The target is a cupin domain-containing protein from Clostridia.

Target sequence: MIRRKDELTKVVGPIEGGKGNITRELLIEGDELKNQAKVFAKLSVPVGGSVGLHEHNKDYEVYYILSGKGEVLDGDKIVQVNEGDVVYAINTKHYIENIGDEELVFLAVIINL

Starting antibody Fv, numbered sequentially along each chain: VH: QVQLTESGPGLVAPSQSLSITCTVSGFSISTNFMHWVRQPPGKGLEWLVVILQDGSAFYNSALKSRLSISKDNSKSQVFLKMNSLQTDDTAMYYCARDSRMDYWGQGTTLTVSS VL: DIELTQSPATLSVTPGDSVSLSCRASQSVENQLHWYQQKSHESPRLLIKYASERESGIPSRFSGSGSGTDFTLSINSVETEDFGMYFCQQNEDMPFTFGGGTKLEIK

All structures and binding changes here are computed predictions, and none is confirmed by measurement.

## Round 1

The interaction made by light p.Asp93Leu + p.Met94Phe is predicted to gain greatly in strength over the start. In CDR-L3, Asp93 forms a salt bridge with target Lys77 but sits near the like charge of target Asp76. Leucine packs against both, probably relieving repulsion. Light Phe94 keeps the backbone hydrogen bond to target Asp76 and adds packing there. This pair becomes the working design.

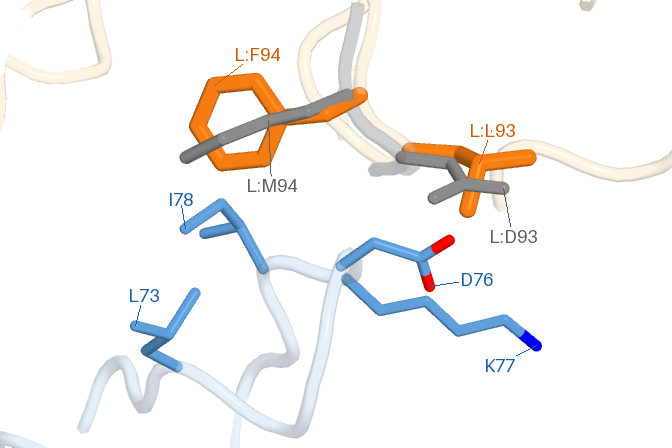
Light p.Asp93Leu + p.Met94Phe beside target Asp76, Lys77 and Ile78, with old side chains gray, new ones orange and target residues blue. Dashes in these pictures mark polar contacts in a single prediction; the text counts only contacts that most of the models share.

## Round 2

Heavy p.Asp98Gln + light p.Tyr50Asp renders the binder less potent in prediction than the working design. Light Tyr50, in CDR-L2, hydrogen-bonds to target Glu71 and packs on Ile99; aspartate trades these contacts for bonds to target Lys69 and Gln80. Heavy Gln98 removes a like charge near target Glu97, but heavy Arg100 loses its salt bridge there.

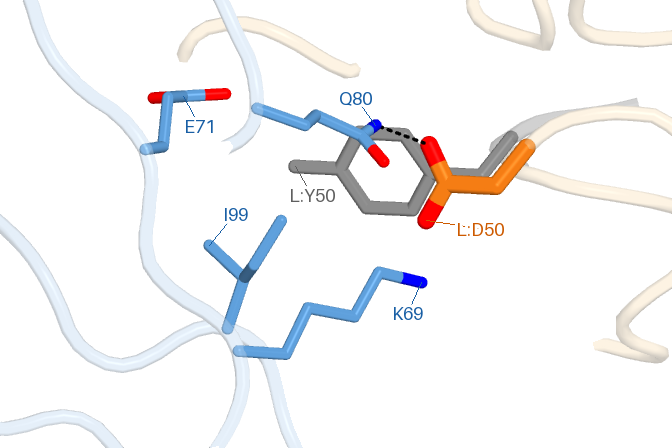
Light p.Tyr50Asp with target Lys69, Glu71, Gln80 and Ile99.

## Round 3

Against the target, heavy p.Asp54Glu + light p.Tyr50Met is predicted to perform far worse than the working design. Heavy Asp54, in CDR-H2, normally pairs with target Lys93, and light Tyr50 with target Glu71. The variant cannot be placed reliably, so contacts do not explain the loss.

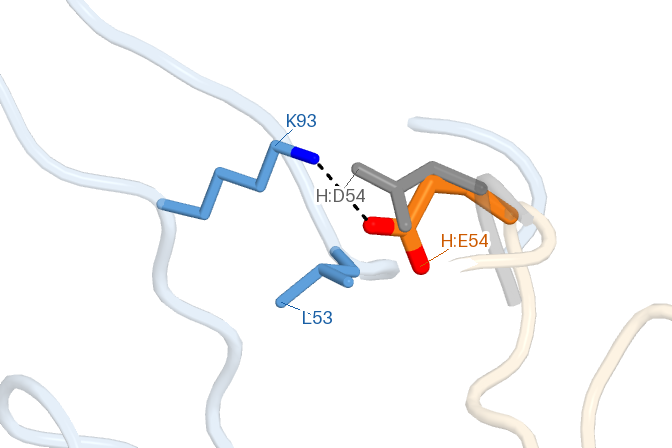
Heavy p.Asp54Glu with target Leu53 and Lys93.

## Round 4

Introduced into the binder, light p.Tyr50Ser + p.Asn91Tyr lowers the computed affinity. Small light Ser50 only grazes target Gln80, losing Glu71 and Ile99, and light Tyr91 adds no firm contact. Heavy Arg100 also loses its salt bridge to target Glu71. A new bridge from light Glu92 to target Lys77 apparently cannot compensate.

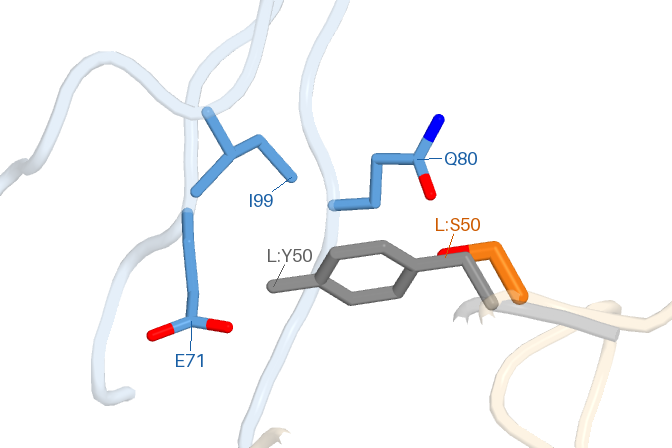
Light p.Tyr50Ser with target Glu71, Gln80 and Ile99.

## Round 5

For heavy p.Phe33Met + light p.Glu92Tyr, the predicted effect on binding is favorable. Light Tyr92 keeps the backbone hydrogen bond to target Ile78 and adds packing on Lys77 and Val79, plausibly because a ring covers this strand better than glutamate. Heavy Met33, in CDR-H1, retains target Tyr95 but loses Ile78 in this model. Both mutations join the working design.

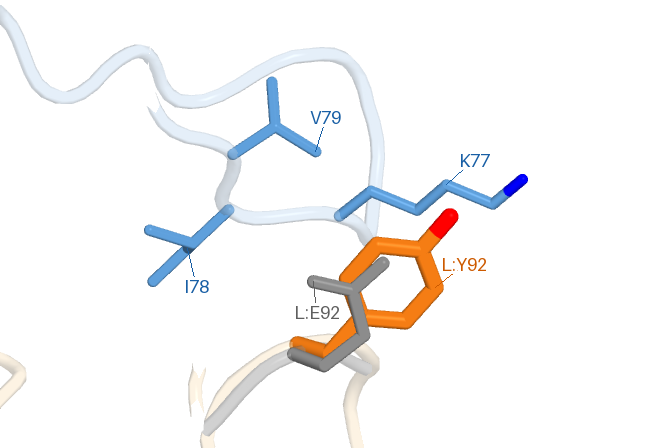
Light p.Glu92Tyr with target Lys77, Ile78 and Val79.

## Round 6

With heavy p.Ser30Thr + p.Thr31Ser + light p.Phe94Leu, the modelled outcome is a decline in binding. Light Leu94 keeps its backbone bond but no longer packs on target Ile78, and heavy Phe58 loses target Asp76. Heavy position 30 remains marginal, while heavy Ser31 loosens the contact with target Lys19. Reduced packing is a likely cause.

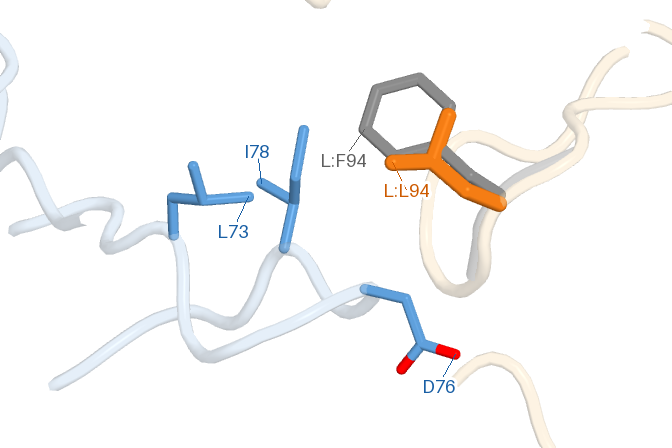
Light p.Phe94Leu with target Leu73, Asp76 and Ile78.

## Round 7

The interaction made by heavy p.Gln53Met + light p.Gln32Met + p.Asn91Gly is predicted to be stronger than the working design's. Light Met32, in CDR-L1, replaces hydrogen bonds to target Glu71, Ile78 and Gln80 with packing on Glu71, Ile78 and Val79. Heavy Met53 adds target Tyr95 to its Leu53 contact. Light position 91 stays marginal. Flexible nonpolar side chains seem to suit these patches, and all three mutations carry forward.

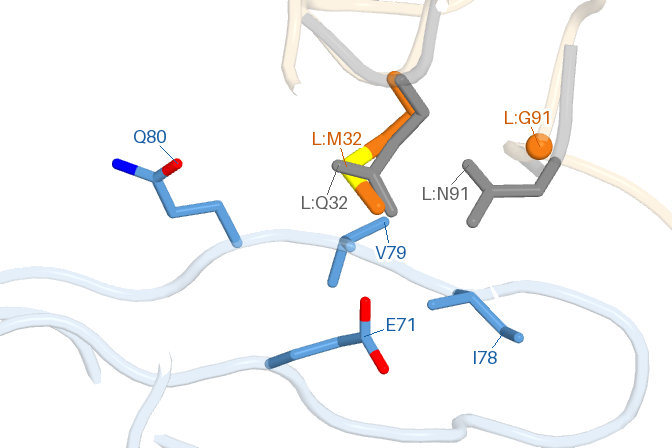
Light p.Gln32Met + p.Asn91Gly with target Glu71, Ile78, Val79 and Gln80.

## Round 8

Heavy p.Thr31Ala + light p.Asn31Val leaves predicted potency about the same. Heavy Ala31 still packs on target Lys19. Light Val31 loses a hydrogen bond to target Gln80 but keeps the packing, suggesting that the bond is dispensable. The working design stays unchanged.

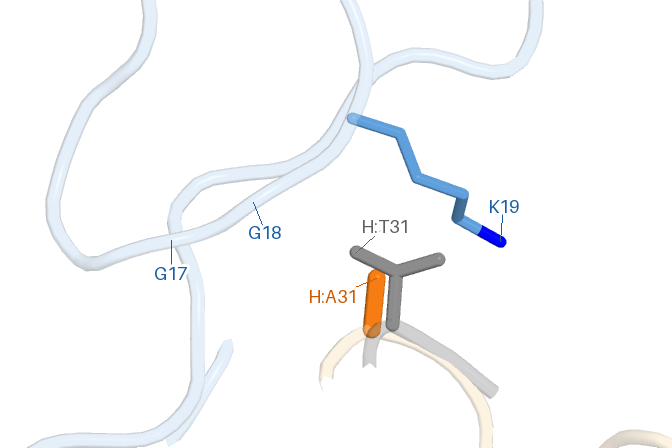
Heavy p.Thr31Ala with target Gly17, Gly18 and Lys19.

## Round 9

Against the target, heavy p.Met53Glu + light p.Met32Arg + p.Leu93Asp performs far worse in the model. Light Arg32 gains a salt bridge to target Glu71 but loses Ile78 and Val79, and light Tyr50 loses its hydrogen bond. Light Asp93 restores both the target Lys77 bridge and the like charge near Asp76. Heavy Glu53 scarcely reaches target Leu53. The salt bridges appear a poor exchange for packing.

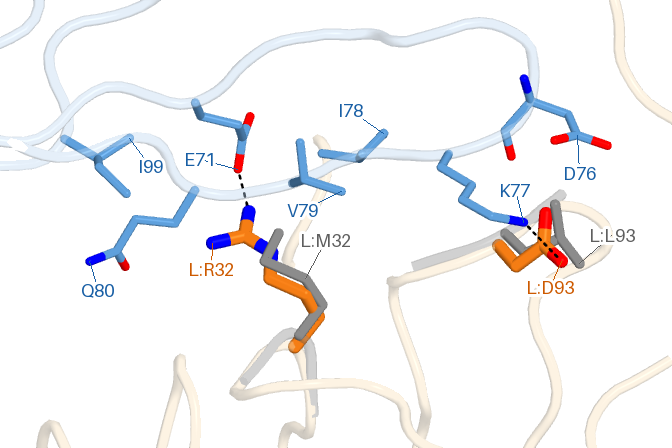
Light p.Met32Arg + p.Leu93Asp with target Glu71, Asp76, Lys77, Ile78 and Val79.

## Round 10

Introducing heavy p.Ser30Ala + p.Asp98Ala + light p.Glu53Thr roughly conserves the computed affinity. None of the new residues makes a lasting contact. The light Glu53 salt bridge to target Lys69 disappears, as does the like charge near target Glu97. These effects may be small or may cancel, and the mutations are not kept.

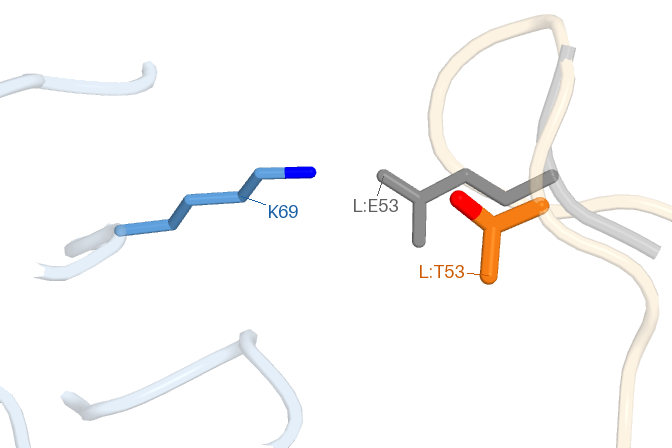
Light p.Glu53Thr with target Lys69.

## Round 11

For heavy p.Met33Trp + p.Asp54Lys, the predicted effect on binding is strongly unfavorable. Heavy Trp33 packs on target Ile78 and Tyr95, as methionine does in the working design. Heavy Lys54 abandons target Leu53 and Lys93 for a salt bridge with Glu16. Charge reversal beside target Lys93 is the likelier cause, though it is not tested alone.

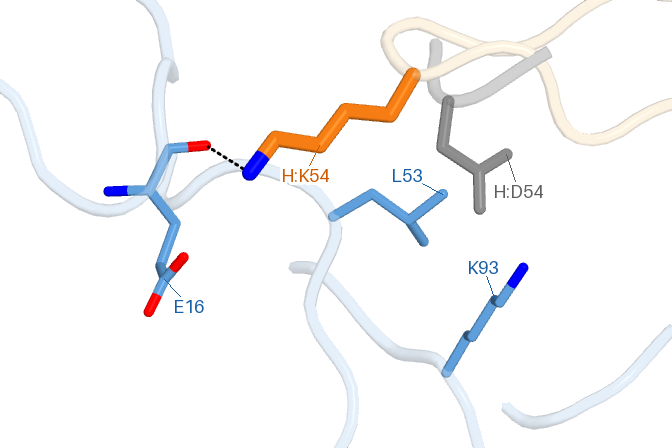
Heavy p.Asp54Lys with target Glu16, Leu53 and Lys93.

## Round 12

With heavy p.Ser56Leu + light p.Met32Phe + p.Gly91Arg, the modelled outcome is a steep decline in binding. No reliable binding arrangement emerges, so any explanation is tentative. Leucine cannot make the heavy Ser56 hydrogen bond to target Lys93, and the bulkier light residues might crowd target Ile78.

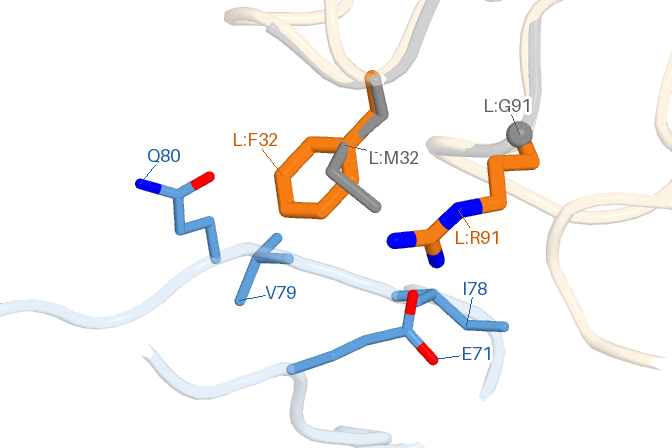
Light p.Met32Phe + p.Gly91Arg, laid onto the working design's pose, with target Glu71, Ile78, Val79 and Gln80.

## Round 13

The interaction made by heavy p.Ser99Arg + light p.Tyr92Ile is predicted to lose strength. In CDR-H3, Arg99 replaces a hydrogen bond to target Glu71 with salt bridges to Glu71 and Glu97, plus extra packing. However, light Ile92 and Met32 both lose target Val79. That loss, or the cost of burying arginine, may outweigh the gains.

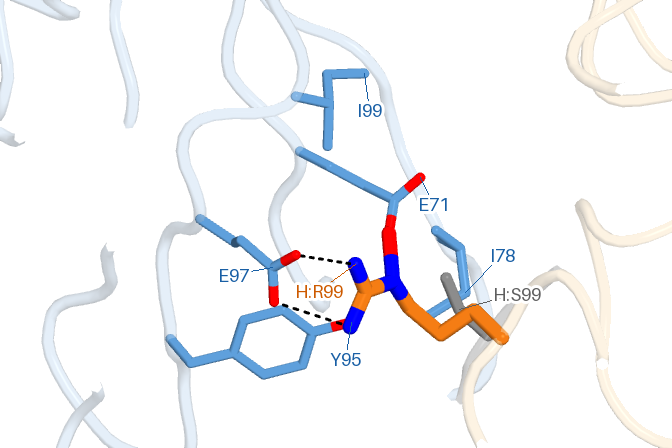
Heavy p.Ser99Arg with target Glu71, Ile78, Tyr95 and Glu97.

## Round 14

Heavy p.Asp98Lys + light p.Tyr92Phe renders the binder about as potent as the working design in prediction. Light Phe92 keeps all of tyrosine's contacts, suggesting that the ring matters more than the hydroxyl. Heavy Lys98 swaps a like-charge neighbor, target Glu97, for another, Lys19. Neither mutation is retained.

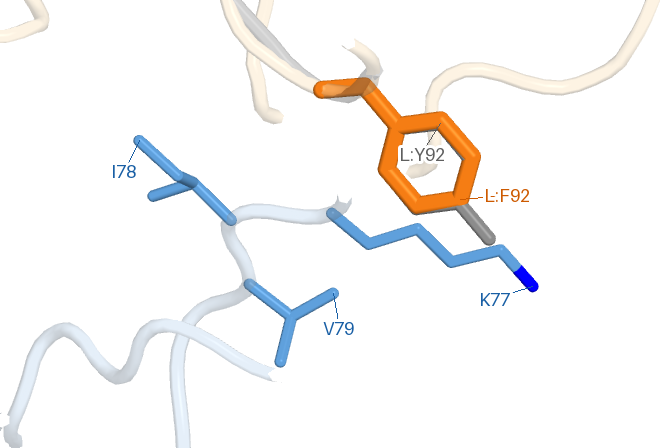
Light p.Tyr92Phe with target Lys77, Ile78 and Val79.

## Round 15

Against the target, heavy p.Met33Leu + p.Asp54Glu + p.Ser56Trp is predicted to perform worse. Heavy Glu54 keeps the negative charge but loses the salt bridge to target Lys93, so length may matter too. Heavy Trp56 packs on target Leu53 and Lys93 but gives up serine's hydrogen bond, and heavy Leu33 loses target Ile78.

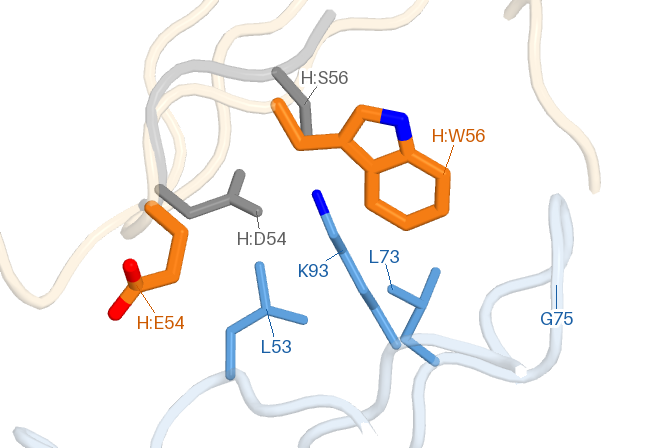
Heavy p.Asp54Glu + p.Ser56Trp with target Leu53, Leu73, Gly75 and Lys93.

## Round 16

Introduced into the binder, heavy p.Phe58Val + light p.Tyr50Lys + p.Gly91Ser compromises the computed affinity. Heavy Val58 no longer reaches target Asp76. Light Lys50 packs on target Ile99 and bonds to its backbone but loses Glu71, as does light Met32. Light Ser91 remains marginal. The lost contacts of both rings plausibly contribute.

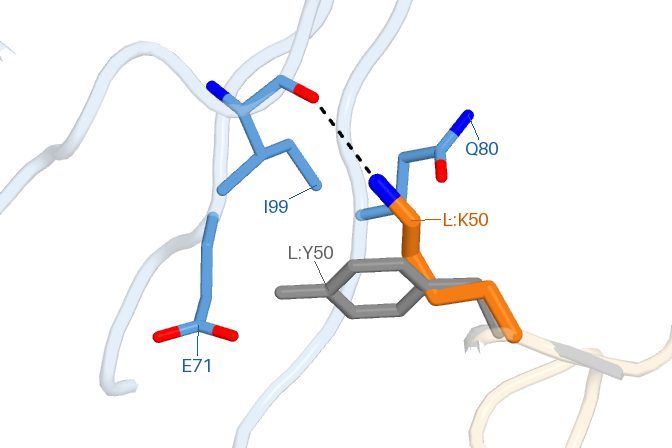
Light p.Tyr50Lys with target Glu71, Gln80 and Ile99.

## What the predictions favor

The best design is the round 7 variant, combining heavy p.Phe33Met + p.Gln53Met with light p.Gln32Met + p.Asn91Gly + p.Glu92Tyr + p.Asp93Leu + p.Met94Phe. Its interface is modelled confidently, and it is predicted to bind far better than the start.

Final sequence: VH: QVQLTESGPGLVAPSQSLSITCTVSGFSISTNMMHWVRQPPGKGLEWLVVILMDGSAFYNSALKSRLSISKDNSKSQVFLKMNSLQTDDTAMYYCARDSRMDYWGQGTTLTVSS VL: DIELTQSPATLSVTPGDSVSLSCRASQSVENMLHWYQQKSHESPRLLIKYASERESGIPSRFSGSGSGTDFTLSINSVETEDFGMYFCQQGYLFPFTFGGGTKLEIK

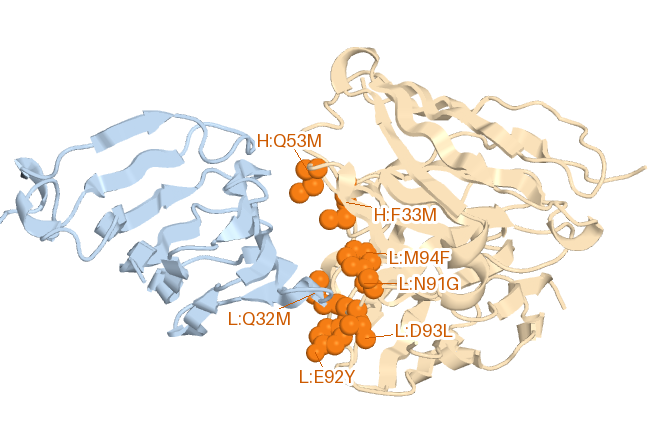
The final complex, with the target pale blue, the binder pale orange and side chains that differ from the start as orange spheres.

Because every round combines mutations, individual preferences are inferences. The predictions favor nonpolar packing along target Asp76 to Val79, around the backbone hydrogen bonds from light 92 and 94. This means aromatic rings at those two positions, leucine at light 93 and methionine at light 32. Methionines at heavy 33 and 53 cover target Tyr95, and heavy Phe58 rests on target Asp76.

They also favor keeping the polar anchors: heavy Asp54 and Ser56 at target Lys93, heavy Ser99 and light Tyr50 at target Glu71, and heavy Arg100 at target Glu97. Heavy 30, 31 and 98 and light 31 and 53 appear more tolerant.

The models argue against replacing light Tyr50 or heavy Asp54, putting bulk at light 91, or placing an acid beside target Asp76. Above all, they disfavor giving up packing on target Ile78 and Val79 in exchange for salt bridges.